# Refining a nanobody against a GRAM domain-containing protein, one mutation at a time

The target is a GRAM domain-containing protein from Bacillota, possibly shown here as a single domain.

Target sequence: MKSFVCSLCHNGILGGGLYLDSQSLTYKANKLTVDKKYRNLVLPMQEIKEISWKWVVFPIATVNMKNGELYKFVIFNKSRFAKWFQEYSR

Starting nanobody, numbered straight along the chain as shown: QVQLVESGGGLVQAGGSLRLSCAASGFTISNKINAWYRQAPGKEREWVAAITSGDGITRYADSVKGRFTISRDNAKNTVYLQMNSLKPEDTAVYYCNVYDFDSDGDIITYWGQGTQVTVSA

Modelled complex:
Amino acid sequence: MKSFVCSLCHNGILGGGLYLDSQSLTYKANKLTVDKKYRNLVLPMQEIKEISWKWVVFPIATVNMKNGELYKFVIFNKSRFAKWFQEYSR
Amino acid sequence: QVQLVESGGGLVQAGGSLRLSCAASGFTISNKINAWYRQAPGKEREWVAAITSGDGITRYADSVKGRFTISRDNAKNTVYLQMNSLKPEDTAVYYCNVYDFDSDGDIITYWGQGTQVTVSA
Repeated sequence: MKSFVCSLCHNGILGGGLYLDSQSLTYKANKLTVDKKYRNLVLPMQEIKEISWKWVVFPIATVNMKNGELYKFVIFNKSRFAKWFQEYSR
Repeated sequence: QVQLVESGGGLVQAGGSLRLSCAASGFTISNKINAWYRQAPGKEREWVAAITSGDGITRYADSVKGRFTISRDNAKNTVYLQMNSLKPEDTAVYYCNVYDFDSDGDIITYWGQGTQVTVSA
């Protein structure tokens, strides 16, 4: 399992951690004031269609789910995240 | 209503220092990305520095690295830009900028009105 400092882009930019393994990509919020649905967001690797990137002063990942849902994260170490995401998505 | 008000600009000699402030009202800046941009006459607006929510991770344009420092005081809802070792090419209107995201994950962008910085040789 690999971990990354990140923020979730949802009603603000919510600091937290991303945790990546072969089963899932999990976001955990730092603060309990984050809405319960987004406090511990589990994205099964099998349900992720793709991840795309945009630059808005920091790297913004858009996780596009097979069901059409989109989740946006600021991921500060883009290159390390992209490497391990590719490794675990094989 | 959201407002961003810059202050601290002025005329300064090359090698001098200035500290810009951006006071925010109508929202809390601690859970947003805050940035400074600048625009010199006849040029496009360019990014200078950014600071993210939470951990306060910072980034700087290469032209200002080592000379400028972005910081944030969450209690005062204010962002700062400390500008040291100023050069004539730093002359510009400096804009405070805030990036946010709504519940659909769409980006929201706020701008201040700007403050003039003039660096004389």

Every structure and every binding effect described here was computed from structure-based predictions; none was measured.

Variant 1. The first mutation, D104Y, replaced an acidic residue in the middle of the binder's CDR3 with a large aromatic one. In the starting design, the parent here, Asp104 had no steady contact with the target. The variant was predicted to bind about as well as its parent, which was kept. Tyr104 found no steady contact either. Its ring probably added little because this part of the loop points away from the target's surface.

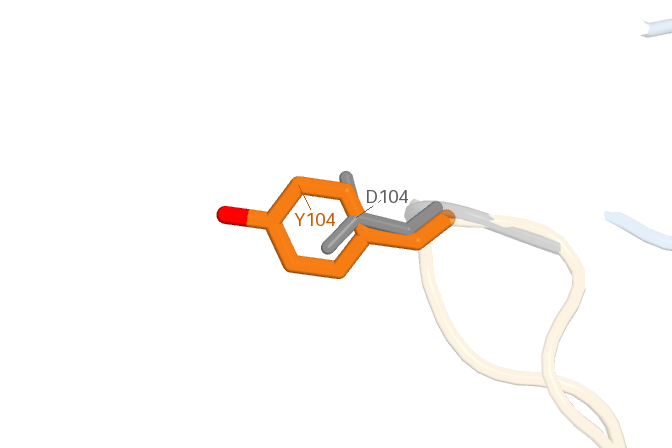
Close-up of D104Y, with the old side chain in gray, the new one in orange and the target in blue; no target residue is near enough to be drawn. Throughout, dashed lines are the polar contacts of just the one model drawn; a bond that most other predictions lack is treated as absent in the text.

Variant 2. G54D put an acidic side chain in the binder's CDR2, where Gly54 had made no steady contact. This mutation was predicted to improve binding plainly, and the variant became the new parent. The Asp54 side chain hydrogen-bonded to the backbone of the target's Gly15 and packed against that residue. In exchange, the neighboring binder residue Ser53 lost its hydrogen bond to the backbone of the target's Ile13. A likely reason for the gain is that a polar, charged side chain gave this position a partner that glycine, having no side chain, could not reach.

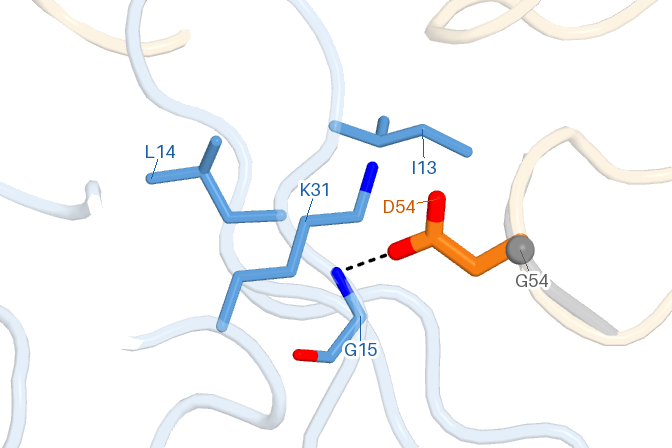
Close-up of G54D beside target residues Ile13, Leu14, Gly15 and Lys31.

Variant 3. G105A added a single methyl group late in CDR3. In the parent, Gly105 only grazed the target's Cys9 and Lys72. Computed binding went down sharply, so the G54D parent stayed in place. Ala105 did form a backbone hydrogen bond to Lys72, but two other CDR3 residues lost theirs: Asp102 with the target's Asn11, and Ser103 with His10. Glycine's backbone is freer than that of any other residue, and the loop may depend on that freedom here.

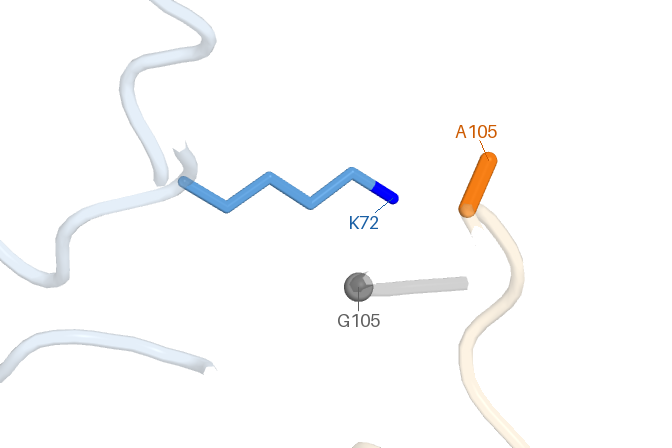
Close-up of G105A, with the old binder laid onto the new pose, near target residue Lys72.

Variant 4. D106G removed the side chain of Asp106, a CDR3 residue that formed a salt bridge with the target's Lys72. The mutation was predicted to impair binding, and the parent was retained. Gly106 had no steady contact. Elsewhere, Ser53 regained its hydrogen bond to the backbone of Ile13 and the binder's Ile57 packed on the target's Val5, while Asp54 lost its contacts with Gly15. Loss of the attraction between opposite charges is the simplest explanation, though the shifts in CDR2 may have contributed.

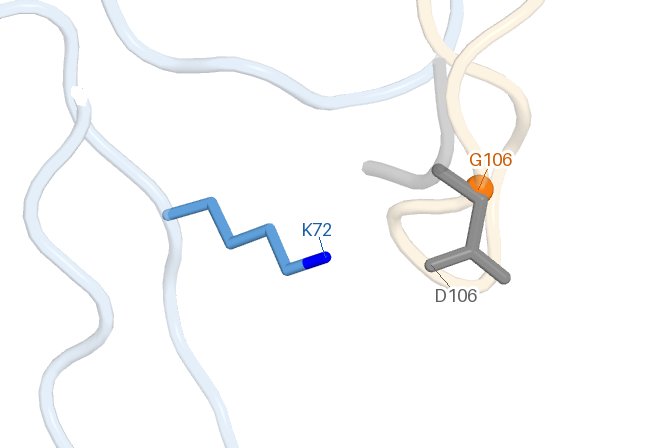
Close-up of D106G facing target residue Lys72.

Variant 5. G105L returned to the glycine that lightly touched Cys9 and Lys72, this time with a large, greasy side chain. Computed binding went down, a plain loss though not a severe one, and the parent did not change. Leu105 gained real contacts: it packed on the target's Leu70 and Lys72 and made a backbone hydrogen bond to Lys72. Yet Asp102 and Ser103 again lost their backbone hydrogen bonds to Asn11 and His10. The added greasy contact apparently did not repay the disturbance to the rest of the loop.

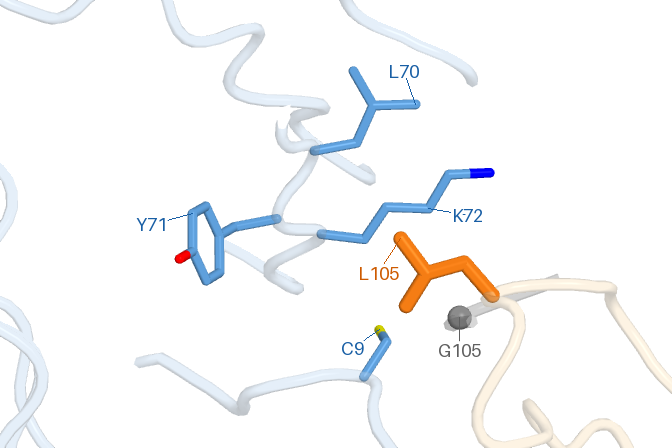
Close-up of G105L among target residues Cys9, Leu70, Tyr71 and Lys72.

Variant 6. R59V shortened a long, charged CDR2 side chain. Arg59 had packed on the target's Trp55 and Phe58 and hydrogen-bonded to the backbone of Val57. The predicted effect was a large loss of binding, and the parent stood. Val59 still packed on Phe58 but reached neither of the other two partners. The binder's Trp47 moved onto Trp55 and Ser53 regained its bond to Ile13, while Asp54 no longer packed on Gly15. Valine is short and cannot hydrogen-bond through its side chain, which fits the loss.

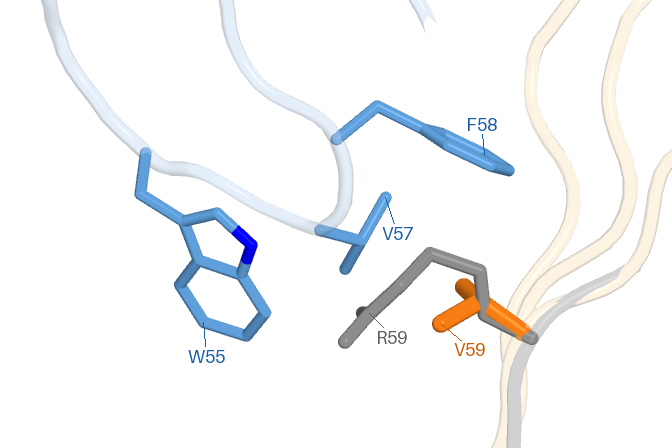
Close-up of R59V beside target residues Trp55, Val57 and Phe58.

Variant 7. D54H exchanged the recently introduced aspartate, with its hydrogen bond and packing at Gly15, for a histidine. It was predicted to impair binding, so Asp54 was kept. On paper the new residue looked busier: His54 packed on the target's Val5 and Gly15 and hydrogen-bonded to Ser7 and to the backbones of Cys6 and Gly16. Ser53 gained its hydrogen bond to Ile13 but stopped packing there. These contacts do not explain the result; the loss of aspartate's negative charge is one possibility.

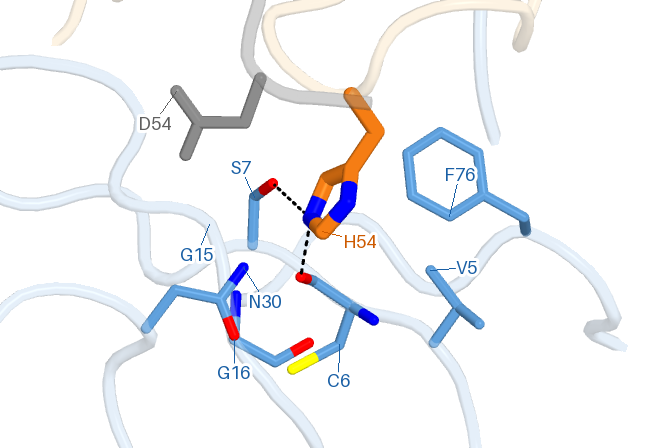
Close-up of D54H near target residues Val5, Cys6, Ser7, Gly15, Gly16, Asn30 and Phe76.

Variant 8. I107V trimmed one carbon from a greasy side chain at the end of CDR3, where Ile107 packed on the target's Val56. Computed binding went up plainly, and this variant, carrying both G54D and I107V, became the new parent. Val107 made only light contact with Lys54 and Val56, less than isoleucine had, so the contacts do not account for the gain. Perhaps the slightly smaller side chain simply fitted with less crowding.

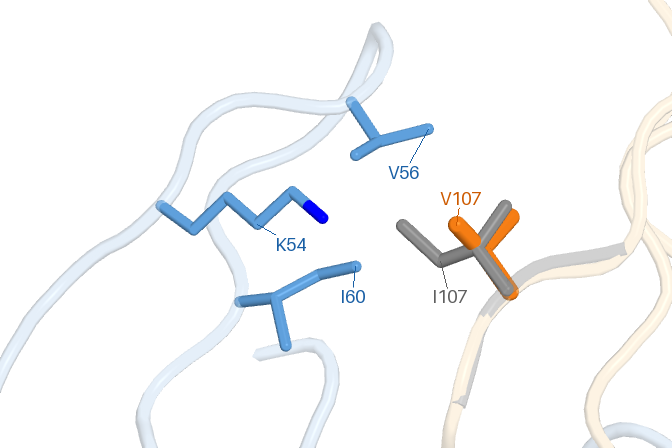
Close-up of I107V beside target residues Lys54, Val56 and Ile60.

Variant 9. T52D placed a second acidic residue in CDR2, close to Asp54. Thr52 had packed on the target's Phe58 and Phe76. Binding was predicted to be essentially unchanged, and the parent was kept. Asp52 hydrogen-bonded to Ser7 and packed on Ile13 and Phe76, giving up Phe58. Around it, Asp54 packed on Ile13 and formed a salt bridge with the target's Lys31, Ile57 reached Val5, and Ser53 left Ile13. The new polar contacts may have been offset by the lost contact with an aromatic residue.

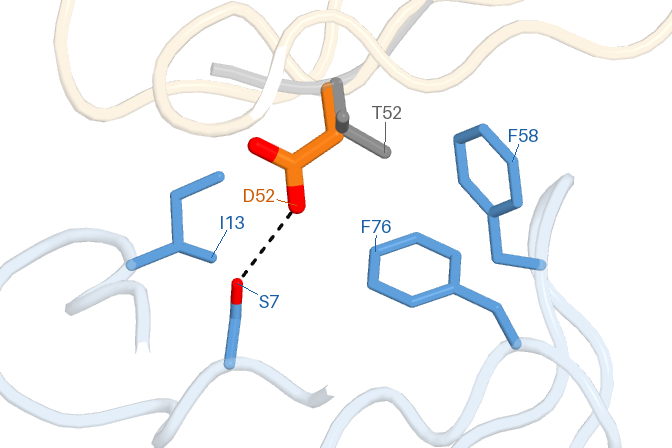
Close-up of T52D among target residues Ser7, Ile13, Phe58 and Phe76.

Variant 10. G105A was tried again, now with Val107 in the background; as before, Gly105 touched Cys9 and Lys72 only lightly. It was again predicted to impair binding severely, and the parent held. Ala105 made a backbone hydrogen bond to Lys72, and the binder's Asn31 packed on the target's Gly12. Against that, Phe101 lost its backbone bonding with Asn11 and its packing on Gly12, and Ser53 lost Ile13. The repeat supports the idea that this spot needs glycine's flexibility.

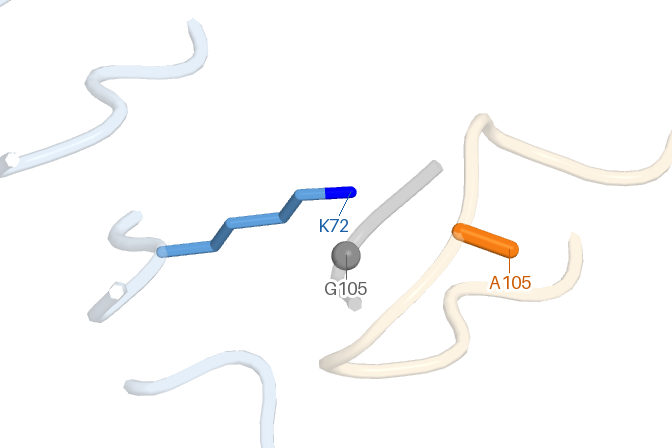
Close-up of G105A in the Val107 background, with the old binder laid onto the new pose, near target residue Lys72.

Variant 11. V107L lengthened the side chain that lightly touched Lys54 and Val56. The mutation was predicted to impair binding, and Val107 remained. Leu107 had the same light contacts, so the visible differences lay elsewhere: Phe101 lost its packing on the target's Gly12 and Ile60, and Asp106 lost its salt bridge with Lys72, while Ser53 and Gly105 gained hydrogen bonds to Ile13 and Lys72. The larger side chain may have pushed the loop out of place.

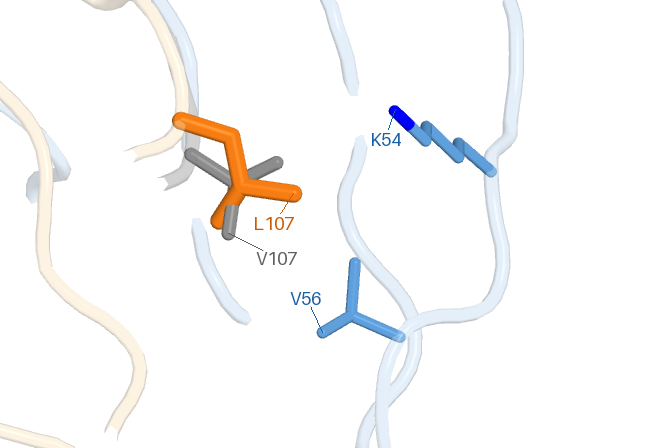
Close-up of V107L beside target residues Lys54 and Val56.

Variant 12. A50I enlarged a small residue at the start of CDR2, where Ala50 packed on the target's Val57 and Phe58. Computed binding dropped steeply, and the parent was unchanged. Ile50 kept Phe58 but lost Val57, and nearby Arg59 no longer packed on Trp55. The likely reason is bulk: this close-packed spot seems to have room for a methyl group but not for a larger side chain.

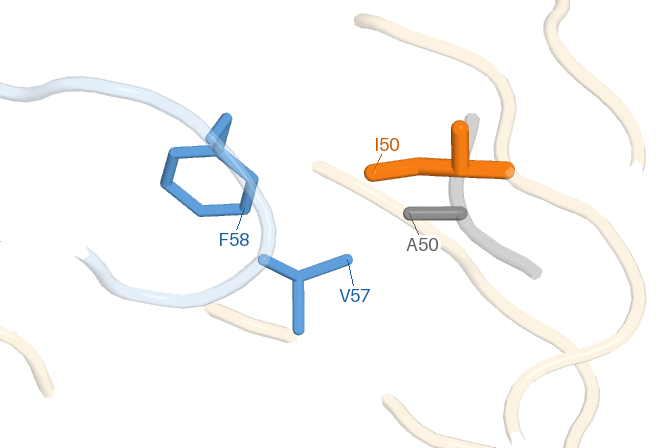
Close-up of A50I against target residues Val57 and Phe58.

Variant 13. R59Y tested an aromatic side chain in place of Arg59, which still packed on Trp55 and Phe58 and hydrogen-bonded to the backbone of Val57. The variant was predicted to bind far less well, leaving Arg59 in the parent. The model could not place Tyr59 on the target with confidence, so there are no new contacts to interpret. Tyrosine lacks arginine's positive charge and reach, which may be why it was no substitute, even beside aromatic neighbors.

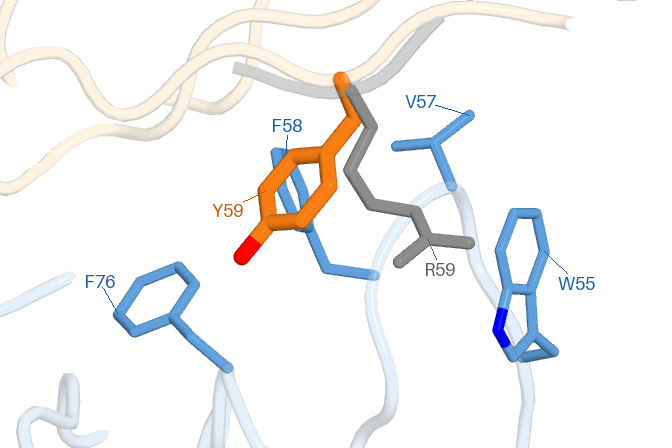
Close-up of R59Y, with the variant laid onto the earlier design's pose, near target residues Trp55, Val57, Phe58 and Phe76.

Variant 14. D102F replaced an acidic CDR3 residue whose backbone hydrogen-bonded with the backbone of the target's Asn11. A large loss of binding was predicted, and the parent stayed. Phe102 merely brushed Cys9 and Asn11, without that hydrogen bond. Asp106 also lost its salt bridge with Lys72, although Ser53 regained its bond to Ile13. A bulky, greasy ring seems poorly suited to a position whose neighbors depend on polar contacts.

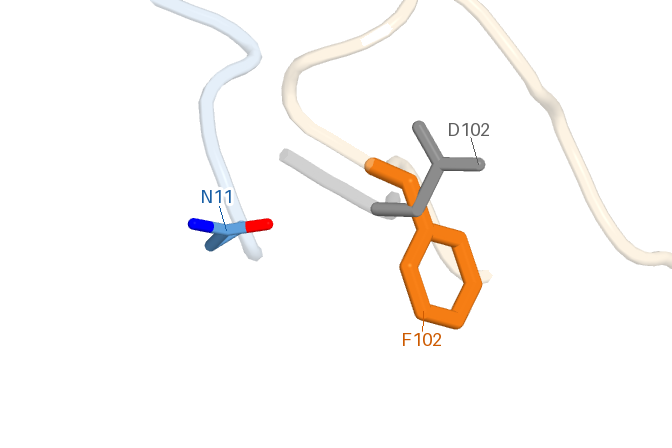
Close-up of D102F beside target residue Asn11.

Variant 15. D102Q was a gentler change at the same position, swapping aspartate for a polar but uncharged side chain. It too was predicted to impair binding severely, and Asp102 was retained. Gln102 kept the backbone hydrogen bonding with Asn11, but Phe101 and Ser103 lost theirs to that same residue, while Gly105 gained one to Lys72. Aspartate's negative charge may matter here, though no contact of its side chain with the target shows how.

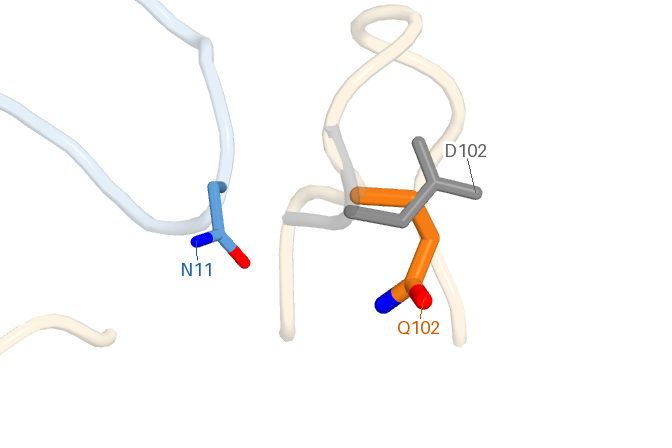
Close-up of D102Q beside target residue Asn11.

Variant 16. S53F turned a small CDR2 residue, which packed on the target's Ile13, into a large aromatic one. Computed binding held steady, and the parent was not replaced. Phe53 spread over Ser7, Ile13, Gly15 and Phe76, far more surface than serine had covered. The contacts alone would suggest a gain; perhaps burying a large ring here carried a cost that canceled it.

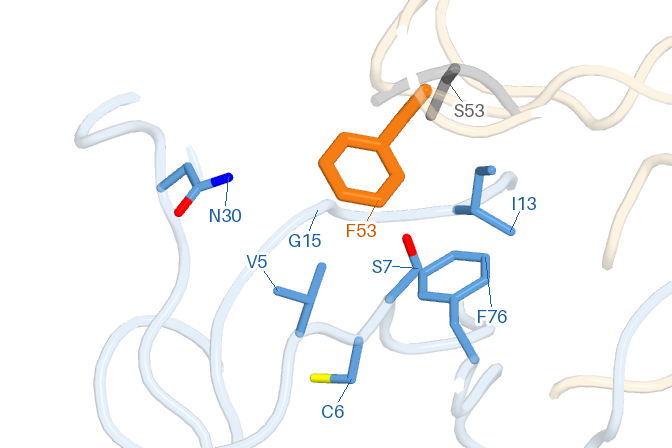
Close-up of S53F among target residues Val5, Cys6, Ser7, Ile13, Gly15, Asn30 and Phe76.

Variant 17. V107A cut the side chain at the end of CDR3 down to a methyl group, where Val107 had lightly touched Lys54 and Val56. It was predicted to impair binding severely, so valine stayed. Ala107 had no steady contact. The binder's Tyr99 lost Val57, Phe101 shifted from Gly12 to Lys72, and Asp106 lost its salt bridge, despite new hydrogen bonds from Ser53 to Ile13 and Gly105 to Lys72. Alanine was probably too small to support the loop.

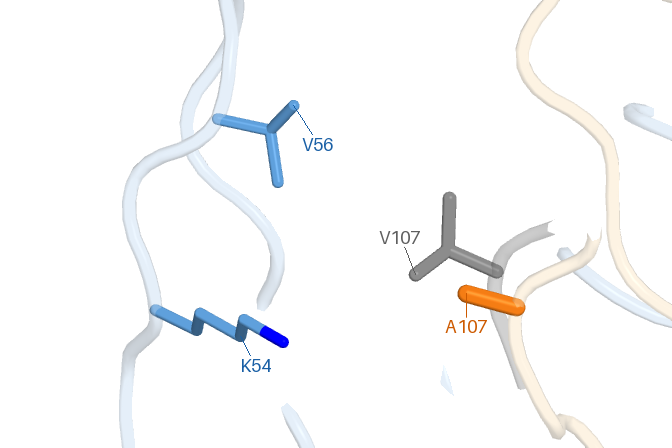
Close-up of V107A beside target residues Lys54 and Val56.

Variant 18. D106R reversed the charge of the residue that formed a salt bridge with Lys72. Computed binding went down, and the parent was kept. Arg106 had no steady contact with the target, and Phe101 lost Gly12, while Ser53 and Gly105 gained hydrogen bonds to Ile13 and Lys72. Two positive charges repel, so arginine could not replace aspartate opposite this lysine.

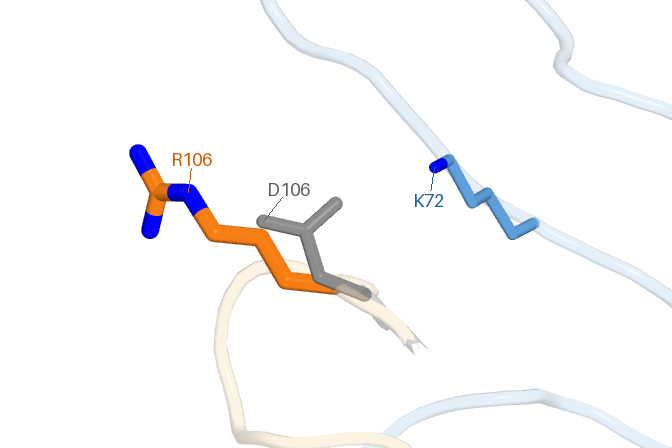
Close-up of D106R facing target residue Lys72.

Variant 19. D106T put a small, neutral, polar side chain in the same place, again at the expense of the salt bridge with Lys72. This mutation was also predicted to impair binding, and the parent stood. Thr106 had no steady contact, and the only gain was Ser53's hydrogen bond to the backbone of Ile13. Polarity without negative charge was apparently not enough.

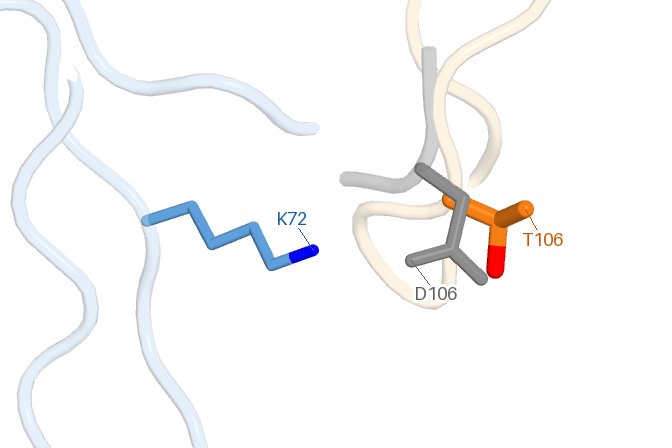
Close-up of D106T facing target residue Lys72.

The best design overall was therefore the parent set by variant 8, the starting nanobody with G54D + I107V. It was predicted to bind far better than the start, with moderate confidence in its modeled interface.

Final nanobody: QVQLVESGGGLVQAGGSLRLSCAASGFTISNKINAWYRQAPGKEREWVAAITSDDGITRYADSVKGRFTISRDNAKNTVYLQMNSLKPEDTAVYYCNVYDFDSDGDVITYWGQGTQVTVSA

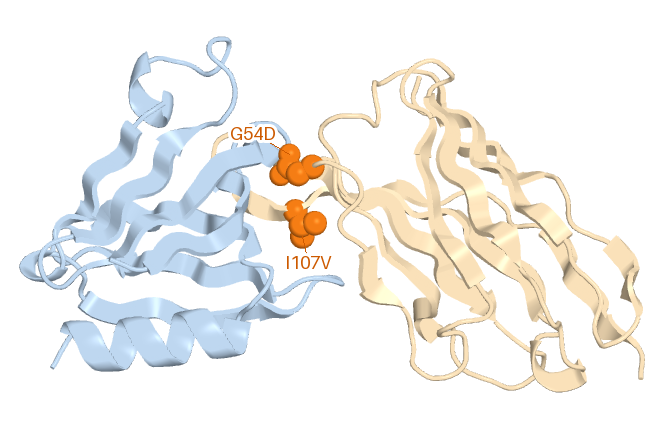
The whole final complex, with the target in pale blue, the binder in pale orange and the side chains that differ from the start as orange spheres.

What this target wants from a binder, as far as the predictions show, is a CDR3 that keeps its shape along His10 to Ile13 and a CDR2 that fits closely against Trp55, Val57 and Phe58. In CDR3, the predictions favor Phe101 packed among Cys9, Gly12, Ile13 and Ile60, though it was never mutated. Aspartate is favored at 102, where both a greasy and a neutral polar replacement cost a great deal, and at 106, where a negative charge can meet the target's Lys72. Position 105 should remain glycine: alanine failed badly twice, and leucine was worse despite touching more of the target. At 107 a mid-sized, branched greasy residue is favored, valine above isoleucine, with leucine worse than valine and alanine much worse.

In CDR2, position 59 calls for arginine, which reaches Trp55, Phe58 and the backbone of Val57. Position 50 should stay small. Aspartate at 54 did better than glycine or histidine, but its contact with Gly15 came and went between models and is not among the steady contacts of the final one, so the reason remains tentative. Positions 52 and 53 tolerated the one change each received, without benefit.

The predictions also warn against judging a variant by its new contacts. Ser53's hydrogen bond to Ile13 returned in many of the weaker variants, and His54 and Leu105 both touched more of the target while lowering computed binding. What they favor is keeping the CDR3 backbone undisturbed, matching charge at Lys72, and avoiding extra bulk at positions 50 and 105.